# Shaping a minibinder against FliL

The target is the bacterial flagellar protein FliL.

Target sequence: MKAWILMVMALMLPMAAMAEEAKEGEPKVSYISLSPPFVGNYALDGGPKLRVYKADVALRVNSDAAATAVKHHEPLIRNQLVALFTQQNLESMSNVEAKEKLRQEALKQVQQVLENEEGKPLVDDLLFNNLIVQ

Its site combines strand residues (V39 to N41, V52 to K54, N130, I132 and Q134) with loop residues (P37 and G46 to L50).

The starting minibinder, 94 residues long: SELEERARRIAERYLRRLRREIRESELGRRYPGLAEEFFRSPEFREIKEDLEEIFEIFQIEDEEEGERLGELAIAHYLRYALRYIERAERRRRQ

Here is the predicted structure of the unmutated complex.
């Protein structure tokens, strides 16, 4: 009788351990689109040519808390990105390498805004879903 | 194509507004002949082509986005037009 009880209890212990391991969190990656797209001027030199950009920006976060904080601070994030894009010139908007540097700087500046407001960068990537430059 | 025709229609709407704002400006009212000369100029023809191209390339479907782009264009080209009229007026004085 006691040996059978120990065998049943031994069988239940692995199941309990498996249940705790099965409760490990899942990835909560999501993308927050900054709507509407950014539309503005750049290379403000007073010349005859109108220089405009359109940027569809998305921010990658990996928790619901980060997503909520990003949405809460979206006006500040938007203002920072508008300032960054307005400062661009013809060279910094001209090619794939320059646009990648802009993407990396934009991510850095968004992370700085969120570090200042929330104490953490919260966003792990910034995507240009579209970046059209004229 | 339909996209090119749509872009042309939108650009023409903003070009009509631009012409009106130039005519109604202080310099446009004072020098209406110079304003009309600007509208016939190669410079204005380039503005038309640039604006048509911008609305075609950007393929604006959202009304707020289209108004944002149109307002930027008006502000930019109005400043350019007024400088053009000023320079043209100075040349006539010489």

All structures and binding outcomes here are computed predictions, not laboratory measurements.

## Trial 1: E65D and L72Y

Problem: Binder E65 touches target V39 and forms a salt bridge with K54, while binder L72 covers target V39 to N41. What happens to affinity with E65D and L72Y?

Solution: Predicted affinity falls. D65 loses the salt bridge, Y72 leaves target V39, and binder R68 loses its hydrogen bond there. Aspartate may be too short, though either substitution could be responsible.

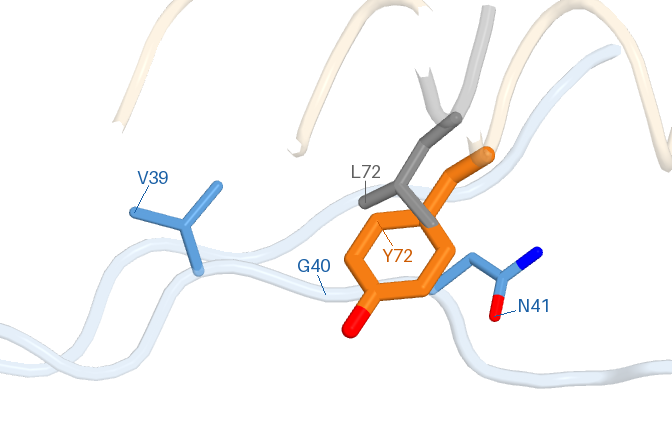
L72Y beside target V39 to N41, with the old side chain gray, the new orange and the target blue. These views use one predicted model apiece and draw its polar contacts as dashes; the text goes by what most predictions agree on, which may be fewer bonds.

## Trial 2: I54V and H76I

Problem: Binder I54 touches target L50, V52 and Q134, while binder H76 hydrogen-bonds to the target backbone from G47 to K49. Does the design bind better with I54V and H76I?

Solution: No, predicted binding is far worse, and no reliable complex emerges. Isoleucine's side chain cannot form hydrogen bonds, which may release the target loop.

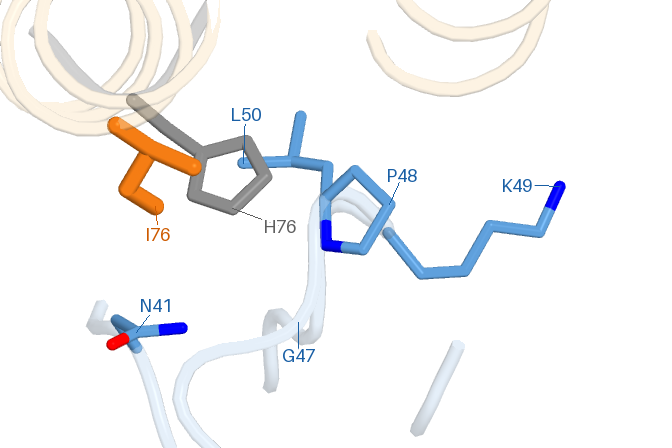
H76I beside target N41 and G47 to L50.

## Trial 3: Y77M and Y80L

Problem: Binder Y77 and Y80 rest on target L50 and P48, respectively. Is binding lost with Y77M and Y80L?

Solution: Yes, modelled binding declines. L80 still meets target P48, but M77 has no lasting partner, and binder H76 loses its bond to target G47. A ring at 77 may support the loop better than a flexible chain.

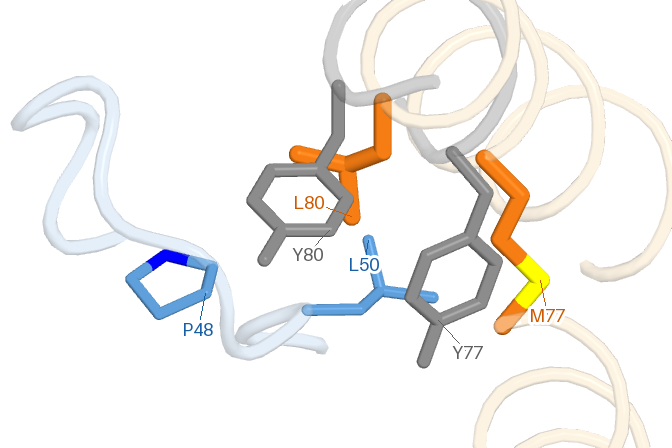
Y77M and Y80L beside target P48 and L50.

## Trial 4: I54L and E65D

Problem: Binder I54 meets target L50, V52 and Q134, and binder E65 meets target V39 and K54. Which way does affinity move with I54L and E65D?

Solution: Downward, in the prediction. L54 only grazes its neighbours, and D65 makes no stable contact. Altered branching and shorter reach probably loosen the fit.

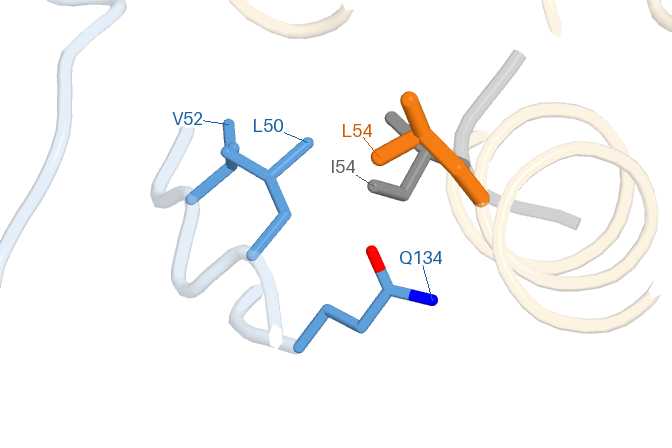
I54L beside target L50, V52 and Q134.

## Trial 5: L69I and Y80P

Problem: Binder L69 lies against target V39 and V52, and binder Y80 against target P48. What happens to affinity with L69I and Y80P?

Solution: Computed affinity holds about steady, so the start remains the running best. I69 only brushes its partners and P80 leaves target P48. New links may compensate, including a salt bridge from binder E53 to target K49 and a hydrogen bond from binder Y77 to target L50.

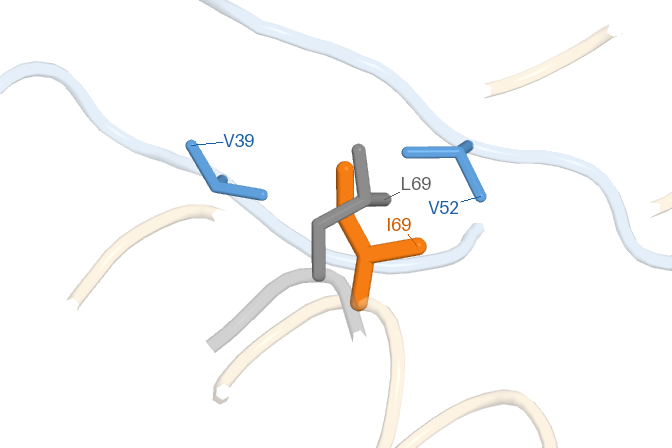
L69I beside target V39 and V52.

## Trial 6: I54L and H76R

Problem: Binder I54 and H76 both touch target L50, and the histidine also bonds to the loop backbone. Does the design bind better with I54L and H76R?

Solution: No, it is predicted to bind far worse, with no dependable placement. Arginine can donate hydrogen bonds, but may be too long to reproduce histidine's.

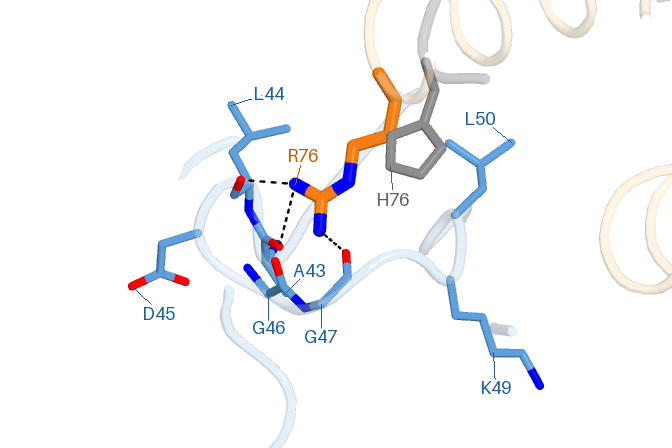
H76R beside target A43 to G47, K49 and L50.

## Trial 7: I60F and H76R

Problem: Binder I60 sits in a loop with no regular target partner, while H76 holds the target backbone. Is binding lost with I60F and H76R?

Solution: Yes, predicted binding declines steeply, and the complex is again uncertain. H76R, shared with the previous trial, is the likelier cause, though it is not tested alone.

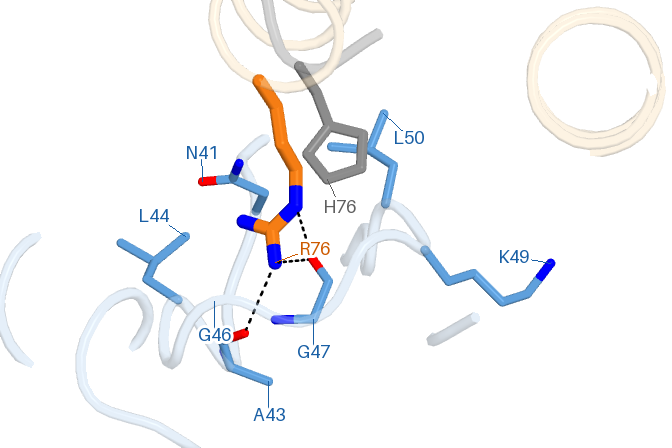
H76R near target residues including N41, G47, K49 and L50.

## Trial 8: D50T and L72K

Problem: Binder D50 forms a salt bridge with target K49, and binder L72 covers target V39 to N41. Which way does affinity move with D50T and L72K?

Solution: Sharply downward in the prediction, with no trustworthy arrangement. Removing a charge pair and putting a charge beside nonpolar target V39 could both hurt.

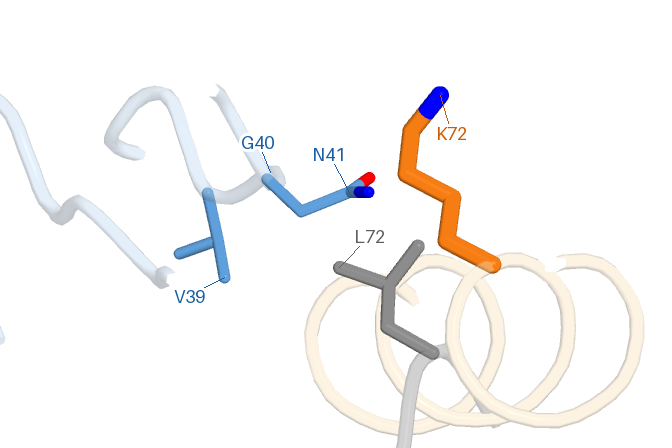
L72K beside target V39 to N41.

## Trial 9: F58W and H76L

Problem: Binder F58 spans target V52 to K54, I132 and Q134, while binder H76 grips the target loop. What happens to affinity with F58W and H76L?

Solution: Expected affinity falls greatly, and the binder finds no convincing position. Leucine cannot replace histidine's hydrogen bonds, and tryptophan may crowd the strands.

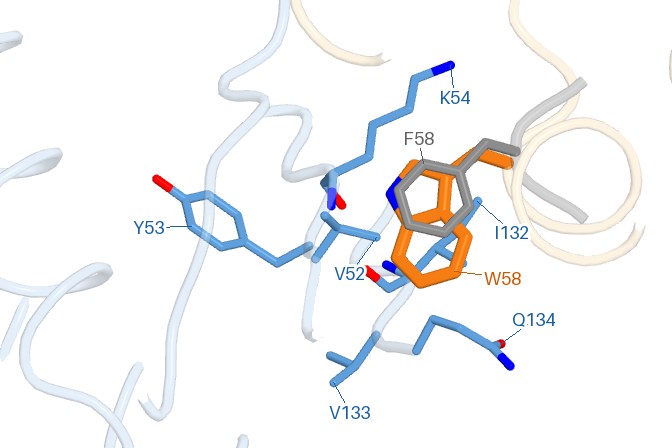
F58W laid onto the earlier design's pose, beside target V52 to K54 and I132 to Q134.

## Trial 10: L69R and L72T

Problem: Binder L69 and L72 together cover target V39 to N41 and V52. Does the design bind better with L69R and L72T?

Solution: No, modelled binding is far worse, and the new contacts cannot be established. Charged and polar side chains probably suit the two target valines poorly.

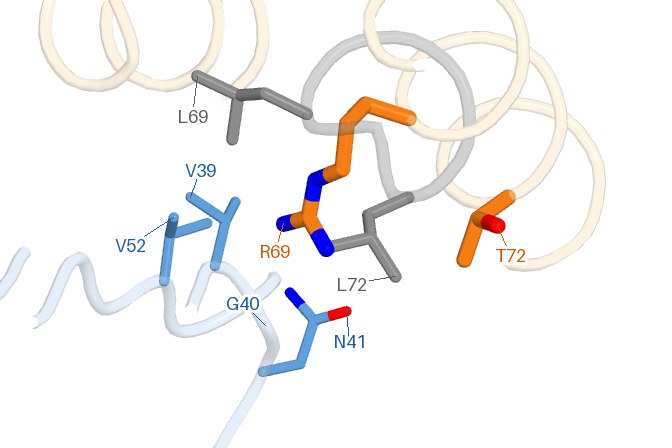
L69R and L72T beside target V39 to N41 and V52.

## Trial 11: D62T and Y77F

Problem: Binder loop residue D62 has no stable target contact, while Y77 leans on target L50. Is binding lost with D62T and Y77F?

Solution: No, predicted binding improves, and both substitutions enter the running best. T62 remains unengaged and F77 stays on target L50, so the contacts do not explain the gain. The tyrosine hydroxyl appears dispensable.

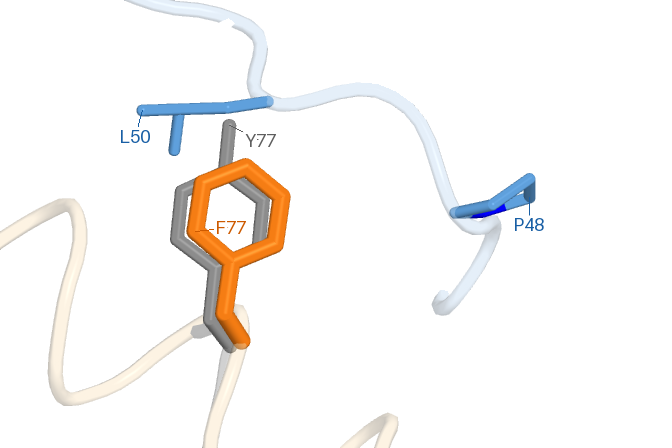
Y77F beside target P48 and L50.

## Trial 12: L72A and R83F

Problem: Binder L72 now touches target V39 and G40, and binder R83 hydrogen-bonds to the backbone of target G46. Which way does affinity move with L72A and R83F?

Solution: Far downward, as computed. A72 merely skims target N41 and L50, and F83 finds no lasting contact. Lost nonpolar bulk and the missing hydrogen bond may both matter.

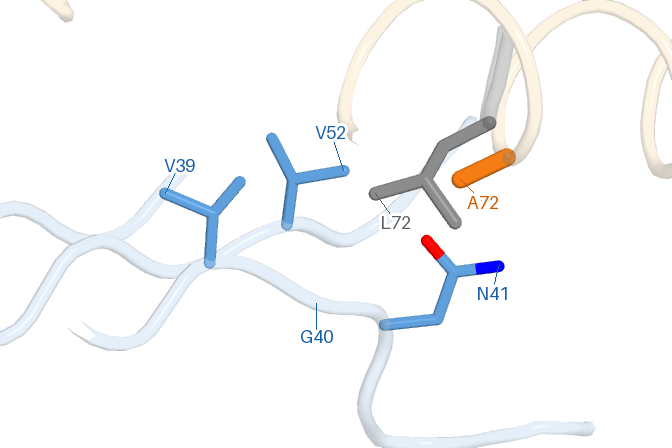
L72A beside target V39 to N41 and V52.

## Trial 13: I54L and H76R

Problem: In the running best, I54 still meets target L50, V52 and Q134, and binder H76 still holds the loop. What happens to affinity with I54L and H76R in this background?

Solution: Predicted affinity again falls sharply, leaving no credible complex. Binder T62 and F77 apparently cannot offset this pair.

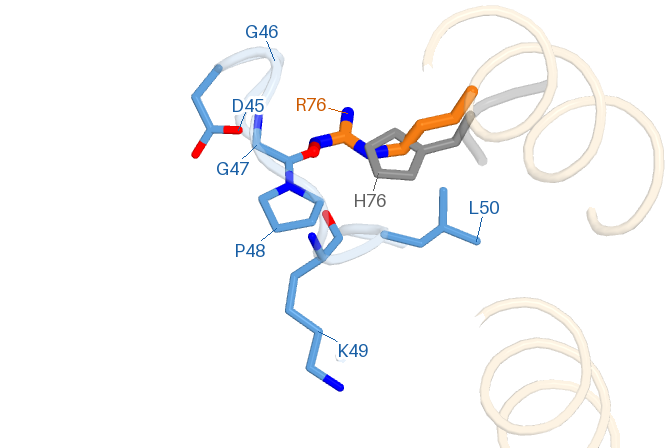
H76R beside target D45 to L50.

## Trial 14: F58M and R68A

Problem: Binder F58 covers target V52 to K54, I132 and Q134. Binder R68 touches target V39 and hydrogen-bonds to its backbone. Does the design bind better with F58M and R68A?

Solution: Yes, better in the prediction, and both are carried forward. M58 keeps every partner except target Q134, A68 touches target V39 without the hydrogen bond, and binder E61 gains a salt bridge with target K54. Slimmer side chains may let the surfaces settle together, but neither substitution can be credited alone.

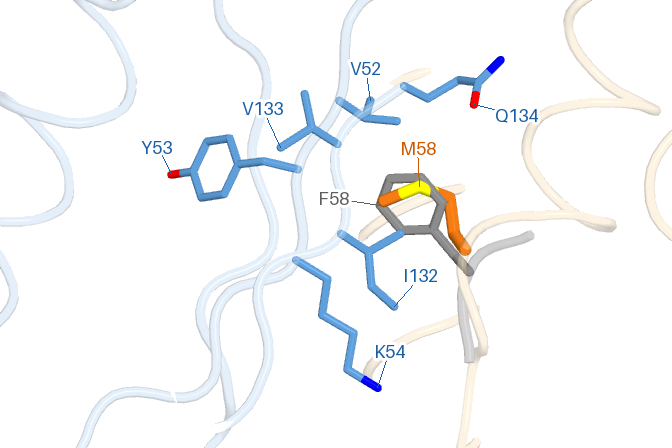
F58M beside target V52 to K54 and I132 to Q134.

## Trial 15: I54T and I57V

Problem: Binder I54 now contacts target L50 and V52, while binder I57 grazes target I132 and Q134. Is binding lost with I54T and I57V?

Solution: No, modelled binding strengthens, making this the running best. T54 retains only target L50, and V57 keeps the same faint contacts. These changes leave the improvement unexplained.

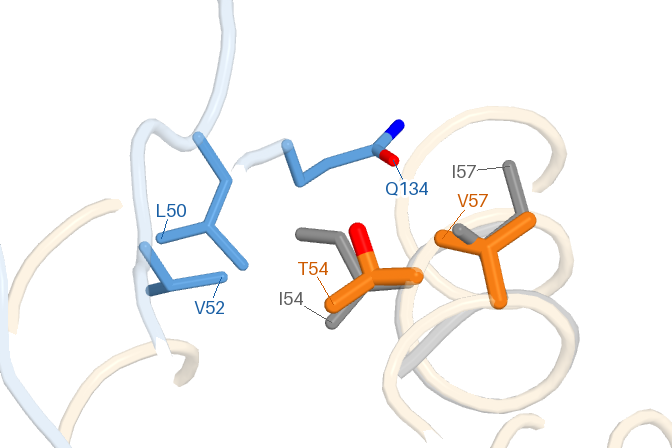
I54T and I57V beside target L50, V52 and Q134.

## Trial 16: E61D and H76N

Problem: Binder E61 pairs with target K54, and binder H76 bonds to the target backbone from G47 to K49. Which way does affinity move with E61D and H76N?

Solution: Predicted affinity moves downward. D61 keeps the salt bridge, but N76 only rests on target L50, and binder D50 and E53 lose their bridges to target K49. Asparagine, though polar, probably lacks histidine's reach and geometry.

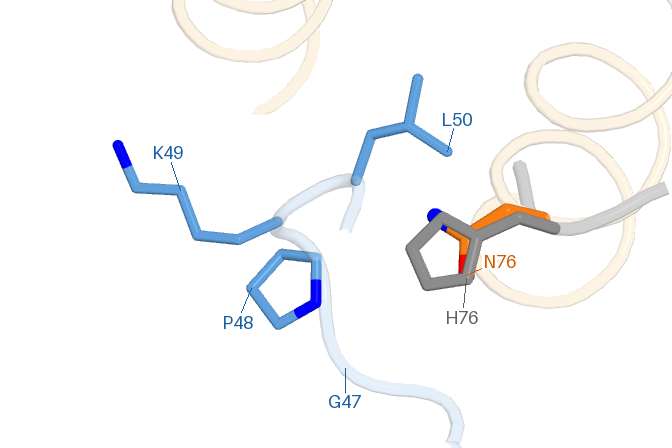
H76N beside target G47 to L50.

## What FliL wants from a binder

The overall best comes from trial 15 and carries I54T, I57V, F58M, D62T, R68A and Y77F. It is predicted to bind far better than the start, with a confidently modelled interface.

Final sequence: SELEERARRIAERYLRRLRREIRESELGRRYPGLAEEFFRSPEFREIKEDLEETFEVMQIETEEEGEALGELAIAHFLRYALRYIERAERRRRQ

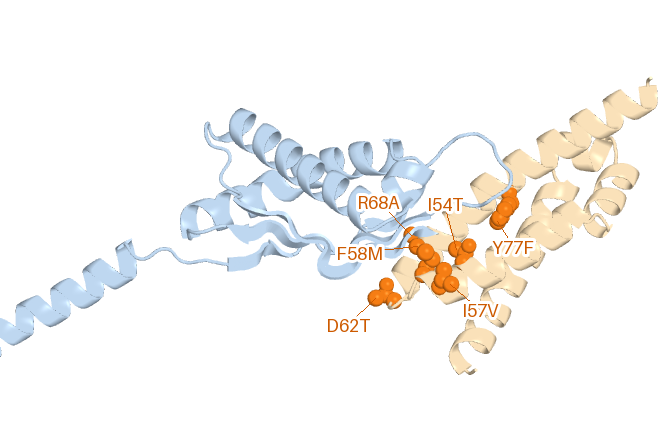
The final complex, with the target pale blue, the binder pale orange and the substituted side chains as orange spheres.

Along the target loop, the predictions favor histidine at binder position 76, hydrogen-bonded to the backbone. Every design replacing it fares worse, although each carries a second substitution. Binder F77 and Y80 add packing against target L50 and P48, with the ring at 80 seemingly less essential, and binder R83 bonds to target G46.

Over the strands, they favor nonpolar side chains of moderate size: methionine at binder 58 and leucine at 69 and 72. Smaller residues serve at 54, 57 and 68. Acids complete the interface, with binder D50 and E53 facing target K49, and binder E61 and E65 facing target K54.

With the caution that substitutions come in pairs, the predictions argue against replacing binder H76 or L72, shortening E65, putting leucine at 54, or bringing a positive charge against the target valines from 69 or 72.